Researcher: A loop histidine, lying near the histidines of a neighbouring helix, marks our site on the bacterial endoribonuclease YbeY. The binder is a nanobody, and each chain is numbered sequentially.

The target is: MVIHHQYITLPYPEEKLLEIAEKIYRAEKISLRKKTNLILCSDYYIRKLNRQYRDIDKATDVLSFEIGDSDLMGEIYISLERAKVQAKRFGITYDDEIIRLFVHGMFHLQGYDHQDDKEREVMERKERKYIKL

The starting nanobody is: QVQLVESGGGSVQAGGSLRLSCAASGVTSNILVMGWFRQAPGKQREFVAAILLSRGRIYYADSVKGRFTITRDNAKNTMYLQMDSLKPEDTAVYYCNALQLRSNDSIKVYWGQGTQVTVSS

Predicted structure:
Amino acid sequence: MVIHHQYITLPYPEEKLLEIAEKIYRAEKISLRKKTNLILCSDYYIRKLNRQYRDIDKATDVLSFEIGDSDLMGEIYISLERAKVQAKRFGITYDDEIIRLFVHGMFHLQGYDHQDDKEREVMERKERKYIKL
Amino acid sequence: QVQLVESGGGSVQAGGSLRLSCAASGVTSNILVMGWFRQAPGKQREFVAAILLSRGRIYYADSVKGRFTITRDNAKNTMYLQMDSLKPEDTAVYYCNALQLRSNDSIKVYWGQGTQVTVSS
């Protein structure tokens, strides 16, 4: 996994994210050749992405681009500013919220989704193995 | 799923023209963006052009602006790249892609297999 920063200087739990990424790769039998790009960004940056790709002029907490290449699983964008606000609202730590969003994005990159209740239940069951919530 | 098939590649002399096509098939609802990338030998894949389907907004890389034109036929789910005033530097495998909205926070990226463009001096 490769971590990038876009217009953000907030702290984040790098060692935990790398450990969780390794656990997911092992448990889901993902080839070590497949990279995952994690982009930690601001509300400004992720709002710009939403405007460009989704024609929505709002910040969001996470956005996943599933690529499914032999060498690239995809990209996960997380707004650290949104994570900070959401952690307070949920009564959990900032680090735990970042981990939750990362795990959610990681399962999107593997093709899981939540368009109906059955899909959502399957995806959430997978996610619960790696998060405290 | 979406399948993308490029066509129209080939060999041409410098100053010539080619027209690439990218046909999309399968479950094509909620495609947000279609675009072109290229990869020359030993280089990273680079952006060429894209069209945002909601409002038809078009973007070009600076290196192709004024020479390449992207268009789309909505009825056929086909995107075209008209390439004029071709240079040897345009030699590459050209890939089309499409970005499909899957859920509120998930976009799936599809790639074609590519078509070779060779420009001789």
């Amino acid at each position: 996994m490769v971590i990038h920063h876009q217009y953000i200087t907030l702290p984040y739990p790098e060692e935990k994210l790398l450990e969780i990424a390794e656990k997911i790769y092992r448990a889901e039998k993902i080839s070590l050749r497949k990279k995952t790009n994690l982009i930690l960004c601001s509300d400004y940056y992720i709002r710009k992405l939403n405007r460009q790709y989704r024609d929505i002029d709002k910040a969001t907490d996470v956005l996943s681009f599933e690529i499914g290449d032999s060498d690239l699983m995809g990209e996960i964008y997380i707004s650290l500013e949104r994570a900070k606000v959401q952690a307070k609202r949920f009564g959990i730590t900032y680090d735990d919220e970042i981990i939750r969003l990362f795990v959610h994005g990681m399962f999107h990159l593997q093709g899981y989704d939540h368009q109906d209740d059955k899909e959502r239940e399957v995806m959430e069951r997978k996610e619960r193995k790696y998060i405290k919530l | 799923q979406v399948q993308l098939v490029e066509s129209g590649g080939g060999s041409v002399q410098a100053g010539g023209s080619l027209r690439l096509s990218c046909a999309a098939s399968g479950v094509t609802s909620n495609i947000l963006v279609m675009g072109w990338f290229r990869q020359a030998p030993g280089k990273q894949r680079e952006f060429v052009a894209a069209i945002l389907l909601s409002r038809g907004r078009i973007y070009y890389a600076d290196s192709v602006k004024g020479r390449f034109t992207i268009t789309r036929d909505n009825a056929k789910n086909t995107m075209y790249l008209q390439m004029d005033s071709l240079k040897p530097e345009d030699t590459a495998v050209y890939y089309c892609n499409a970005l499909q909205l899957r859920s509120n926070d998930s976009i799936k990226v599809y790639w074609g297999q590519g078509t070779q463009v060779t420009v001789s001096s």

Modeller: Every structure and outcome here comes from computation, and none has been confirmed by experiment.

Researcher: What does Asn104 to Ser, in the nanobody's CDR3, do to the strength of the complex?

Modeller: Nothing notable is predicted, so the starting sequence remains the working design. Either residue hydrogen-bonds to target Arg54 through its backbone, which probably explains the tolerance.

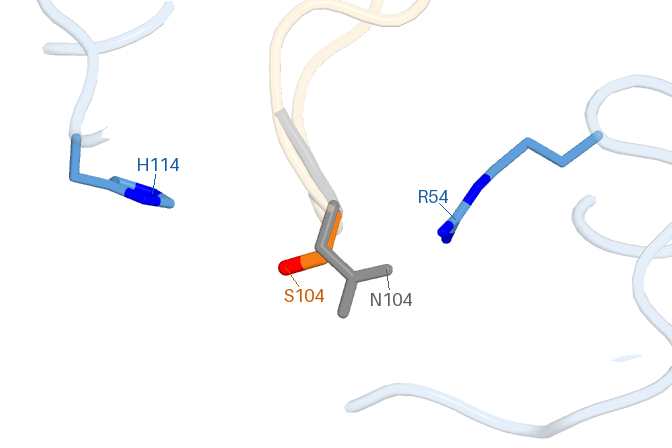
Asn104 to Ser, with the old side chain gray, the new one orange, and target Arg54 and His114 blue. Throughout, dashed lines are the polar contacts of just the one model drawn; only those that persist from model to model count as bonds in the text.

Researcher: Can Arg102 to Leu, also in CDR3, be regarded as beneficial?

Modeller: No, it is predicted to be detrimental, and Arg stays. The backbone hydrogen bond to target Gln115 survives, but uncharged Leu cannot make the salt bridges to target Glu66 and Asp113. Those charge pairs appear useful in this design.

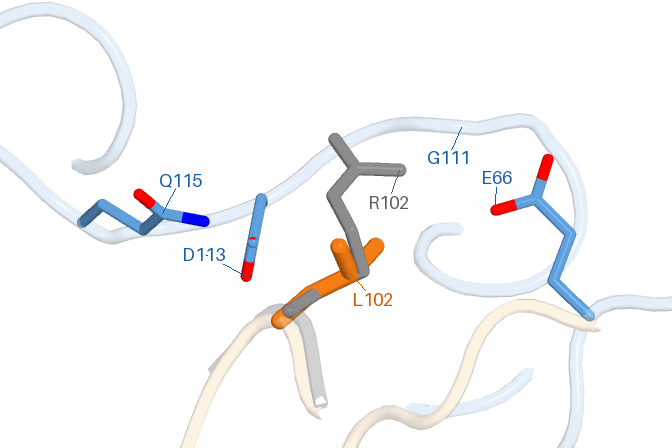
Arg102 to Leu, with target Glu66, Asp113 and Gln115.

Researcher: Is a CDR3 variant with Leu99 to Phe, Ile107 to Tyr and Val109 to Glu likely to gain or lose affinity?

Modeller: It is predicted to lose a great deal, and is dropped. Originally, Leu99 rests against target Tyr53 and Phe65, Ile107 against Arg54, Leu63 and Phe65, and Val109 against Phe65 and Ile67. The variant cannot be placed reliably. Larger rings and a charge may suit this mostly hydrophobic surface poorly, but no single replacement can be blamed.

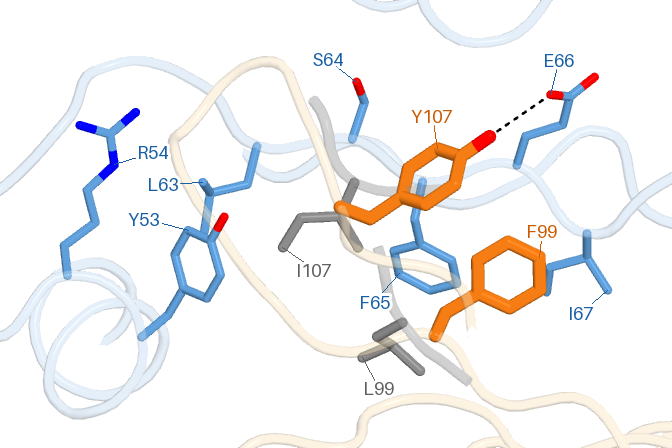
Ile107 to Tyr and Leu99 to Phe, with target Tyr53, Leu63 and Phe65.

Researcher: True or false: Leu52 to Ser, in CDR2, strengthens binding.

Modeller: False; predicted binding is essentially unchanged, so Leu stays. Leu touches target Gln52 whereas Ser makes no lasting contact, suggesting that this packing contributes little.

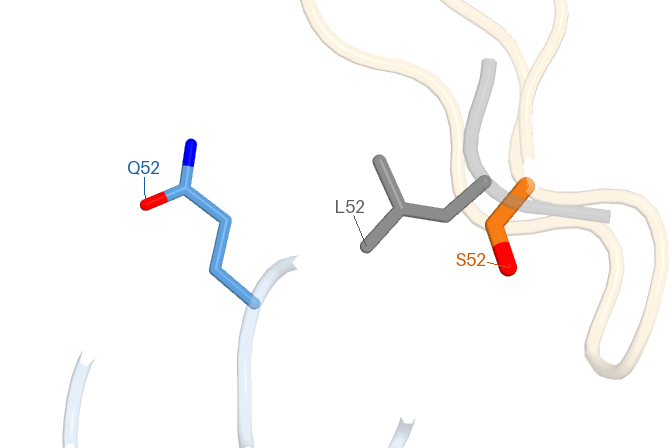
Leu52 to Ser, with target Gln52.

Researcher: What does Asp105 to Tyr, in CDR3, do to the complex?

Modeller: It weakens the modelled complex, so Asp is kept. Asp105 hydrogen-bonds to target His104, His108 and His114, lies against Val62, and pairs its backbone with that of Ser64. The variant's binding position is uncertain, but a bulky ring plausibly cannot stand in for a compact carboxylate among the histidines.

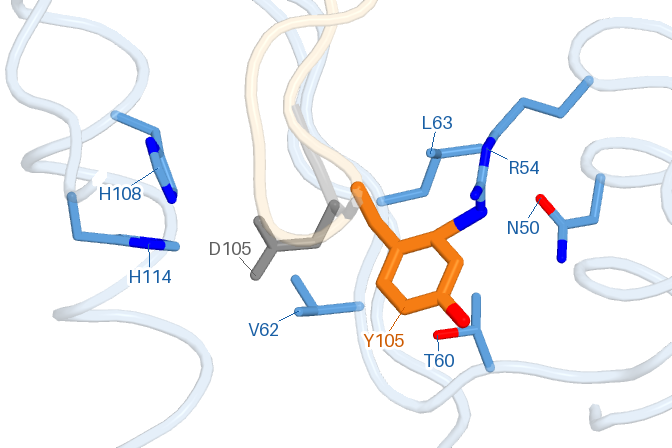
Asp105 to Tyr, with target Val62, His108 and His114.

Researcher: Is it beneficial to combine Leu52 to Thr with Ser103 to Glu and Ser106 to Asn in CDR3?

Modeller: No, computed binding worsens, and the working design stands. There, Leu52 meets target Gln52, Ser103 hydrogen-bonds to target Asp113, and Ser106 touches target His108. No dependable arrangement emerges for the variant. Glu might be repelled by Asp113, though its effect is not isolated.

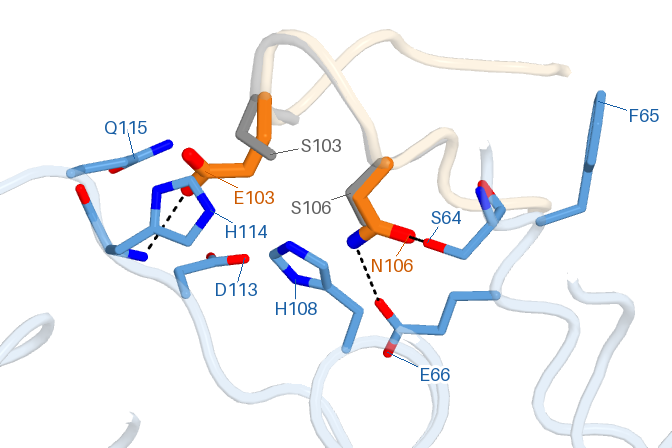
Ser103 to Glu and Ser106 to Asn, with target His108, Asp113 and His114.

Researcher: Assess whether Ser103 to Arg alone gains or loses affinity.

Modeller: A large loss is expected, so Ser stays. Ser hydrogen-bonds to target Asp113, and a positive charge might seem a good partner for that acid, yet the Arg variant has no trustworthy placement. The long side chain may simply not fit.

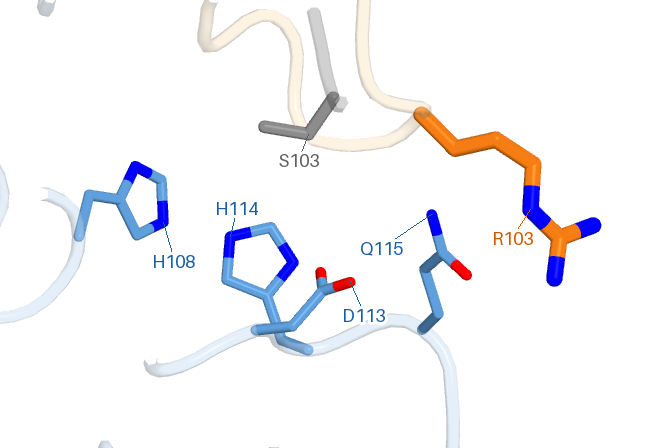
Ser103 to Arg, with target Asp113, His114 and Gln115.

Researcher: True or false: Val33 to Ala, in CDR1, strengthens binding.

Modeller: True, predicted binding improves, and Ala33 enters the working design. Val sits against target Tyr53, which Ala only grazes, and binder Leu32 loses its contact with target Arg54. These contacts do not explain the gain.

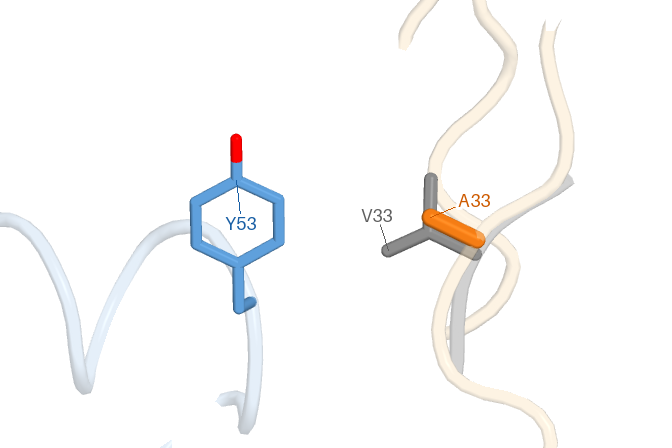
Val33 to Ala, with target Tyr53.

Researcher: How do Ser103 to Tyr, Asp105 to Leu and Ser106 to Gly together affect the complex?

Modeller: They weaken it greatly in the prediction and are discarded. The original residues engage target Asp113 and the histidines, while the variant's contacts cannot be assigned with confidence. Leu lacks Asp's hydrogen-bonding side chain, Tyr adds bulk and Gly adds flexibility, and any of these could contribute.

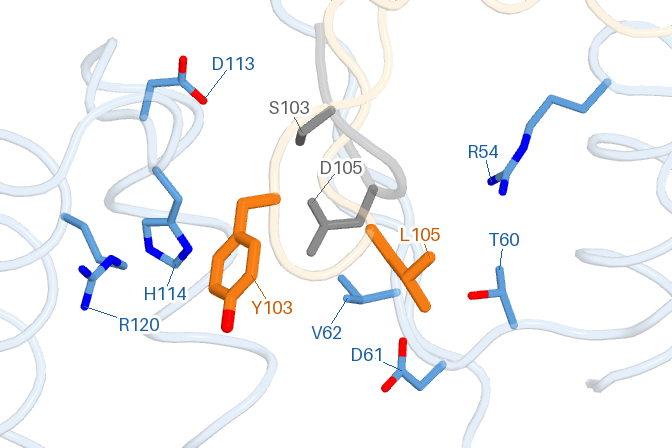
Asp105 to Leu and Ser103 to Tyr, with target Val62, Asp113 and His114.

Researcher: Can Leu101 to Arg, Ser103 to Asn and Asn104 to Trp, all in CDR3, be regarded as beneficial?

Modeller: Yes, the set is predicted to help and joins the working design. Leu101 lay against target Arg54, whereas Arg hydrogen-bonds to target Asn50, forms a salt bridge with Asp55 and touches Ile56. Asn103 keeps the hydrogen bond to target Asp113 and adds bonding and packing with His114. Trp104 trades the backbone bond to target Arg54 for packing against Thr60 and His114.

Elsewhere, binder Arg55 and Arg102 lose their salt bridges to target Asp55 and Asp113 respectively. Binder Leu52 leaves target Gln52, and binder Asp105 comes near the like charge of target Asp113. The new contacts seem to outweigh this, but the credit belongs to the set.

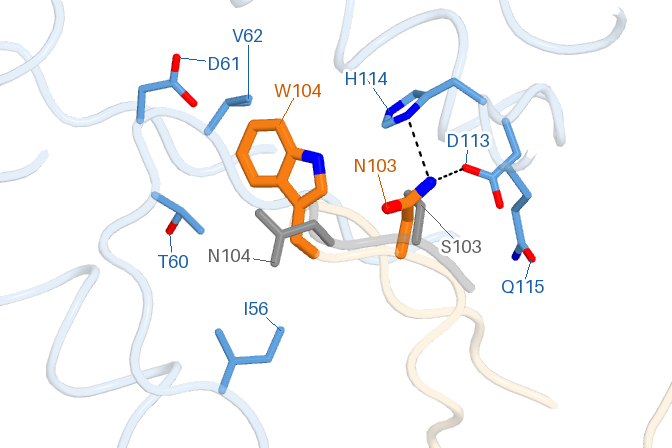
Asn104 to Trp and Ser103 to Asn, with target Thr60, Asp113 and His114.

Researcher: Is the Leu52 to Ile variant likely to gain or lose affinity?

Modeller: Likely neither; predicted affinity holds, and Leu stays. Leu now rests on target Tyr53, while Ile just brushes target Gln52. Again, the packing here seems to matter little.

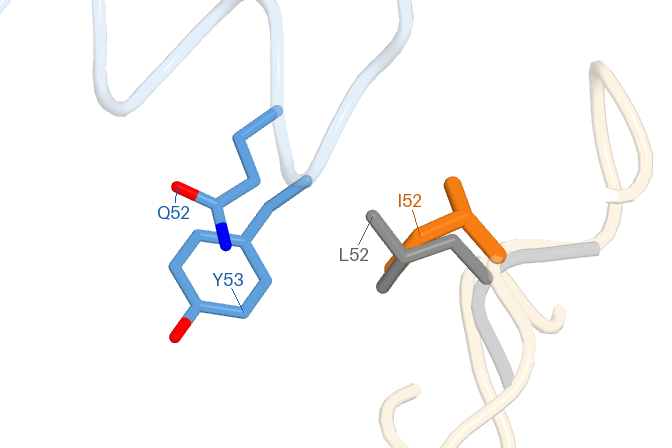
Leu52 to Ile, with target Gln52 and Tyr53.

Researcher: True or false: Ser106 to Tyr strengthens binding.

Modeller: True, modelled binding improves, and Tyr106 is carried forward. Ser touched only target His108. Tyr keeps that contact, lies against target Asp113 and hydrogen-bonds to target Glu66. Its ring probably supplies extra packing while bringing a hydroxyl within reach of the acid.

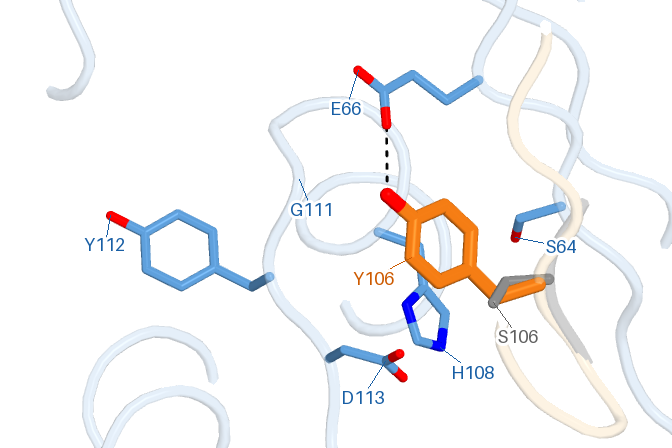
Ser106 to Tyr, with target Glu66, His108 and Asp113.

Researcher: What does Leu52 to Tyr do to the strength of the complex?

Modeller: It is predicted to weaken it, so Leu remains. Leu now contacts target Gln52 and Tyr53, and Tyr adds hydrogen bonds to the same residues. Meanwhile, binder Ile107 gains contact with target Tyr53, and binder Trp104 loses target Thr60. The larger ring may shift CDR3 unfavourably despite its richer local contacts.

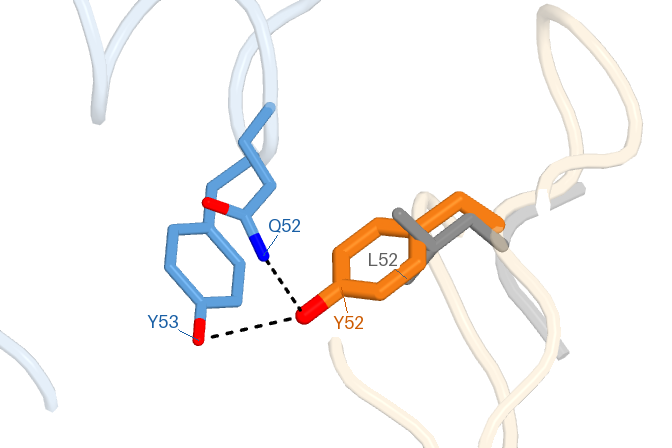
Leu52 to Tyr, with target Gln52 and Tyr53.

Researcher: Are Ser54 to Asp and Arg55 to Thr in CDR2, together with Asn103 to Leu, beneficial?

Modeller: No, they are computed to be detrimental and are not kept. Binder position 54 swaps a hydrogen bond to the target Tyr53 backbone for packing and a salt bridge with target Arg54. Position 55 has no persistent contact either way. Leu103 touches target His114 and Gln115 but lacks Asn's hydrogen bonds to Asp113 and His114.

Binder Arg102 regains its salt bridge to target Asp113, but binder Leu52 leaves Tyr53, and binder Asp105 loses its packing with His108 and its bond to His114. A disturbed polar network is a plausible cause, though the replacements are not separated.

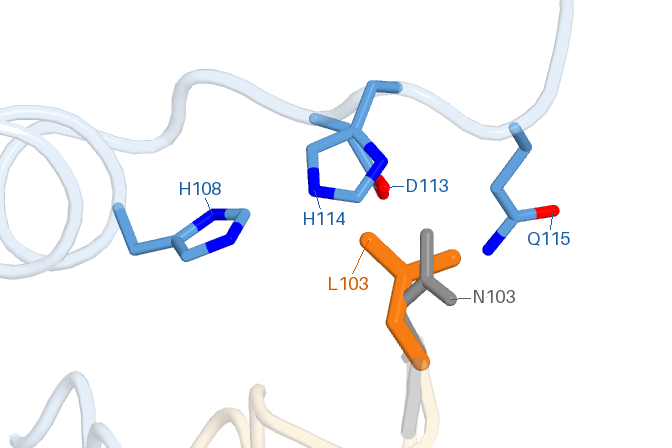
Asn103 to Leu, with target Asp113, His114 and Gln115.

Researcher: Assess the variant with Arg102 to Gln, Asn103 to His and Asp105 to Asn.

Modeller: It is expected to lose much affinity, so the working design stands. Gln102 keeps the backbone bond to target Gln115, and His103 still bonds to target Asp113 and His114 while also touching His108. Asn105 retains target Val62 and Ser64 but loses the hydrogen bonds to the histidines. Since Asn is about the size of Asp, this suggests the carboxylate matters, although the other replacements may contribute.

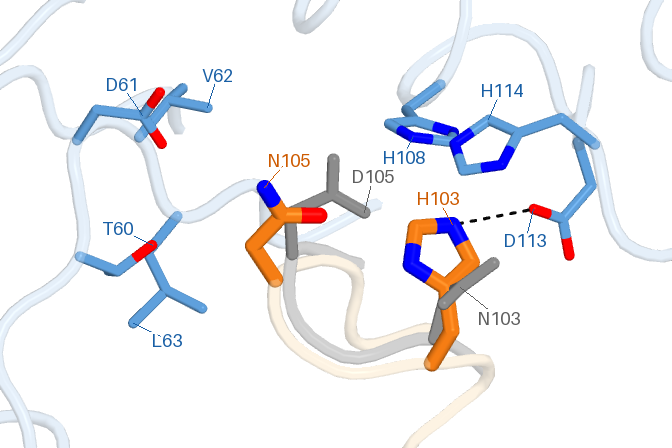
Asp105 to Asn and Asn103 to His, with target Val62, His108, Asp113 and His114.

Researcher: Which design is best overall?

Modeller: The one carrying Val33 to Ala, Leu101 to Arg, Ser103 to Asn, Asn104 to Trp and Ser106 to Tyr. Its predicted binding is far better than at the start, and its interface is modelled with confidence.

Its sequence is: QVQLVESGGGSVQAGGSLRLSCAASGVTSNILAMGWFRQAPGKQREFVAAILLSRGRIYYADSVKGRFTITRDNAKNTMYLQMDSLKPEDTAVYYCNALQRRNWDYIKVYWGQGTQVTVSS

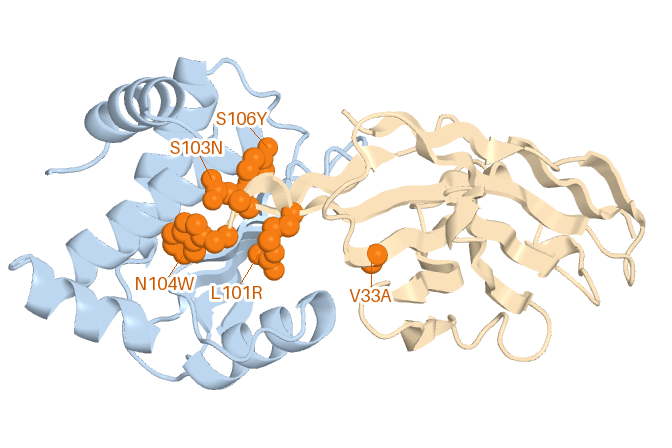
The final complex, with the target pale blue, the binder pale orange, and side chains that differ from the start as orange spheres.

Researcher: What does this target want from a binder?

Modeller: The predictions favor an interface carried by CDR3. Its polar part has Asp105 among target His104, His108 and His114, a compact hydrogen-bonding residue at 103 beside target Asp113, and Tyr106 reaching target Glu66. Arg101, Asn103 and Trp104 are supported as a group. Hydrophobic Ile107 and Val109 cover target Leu63, Phe65 and Ile67 while pairing their backbones with the target strand at Ser64 and Glu66. Outside CDR3, small Ala is preferred to Val at 33, and position 52 tolerates Leu, Ile or Ser.

The predictions argue against replacing binder Asp105, and against Arg at 103, Leu at 102 or Tyr at 52. They also disfavor adding rings and a charge together at binder positions 99, 107 and 109.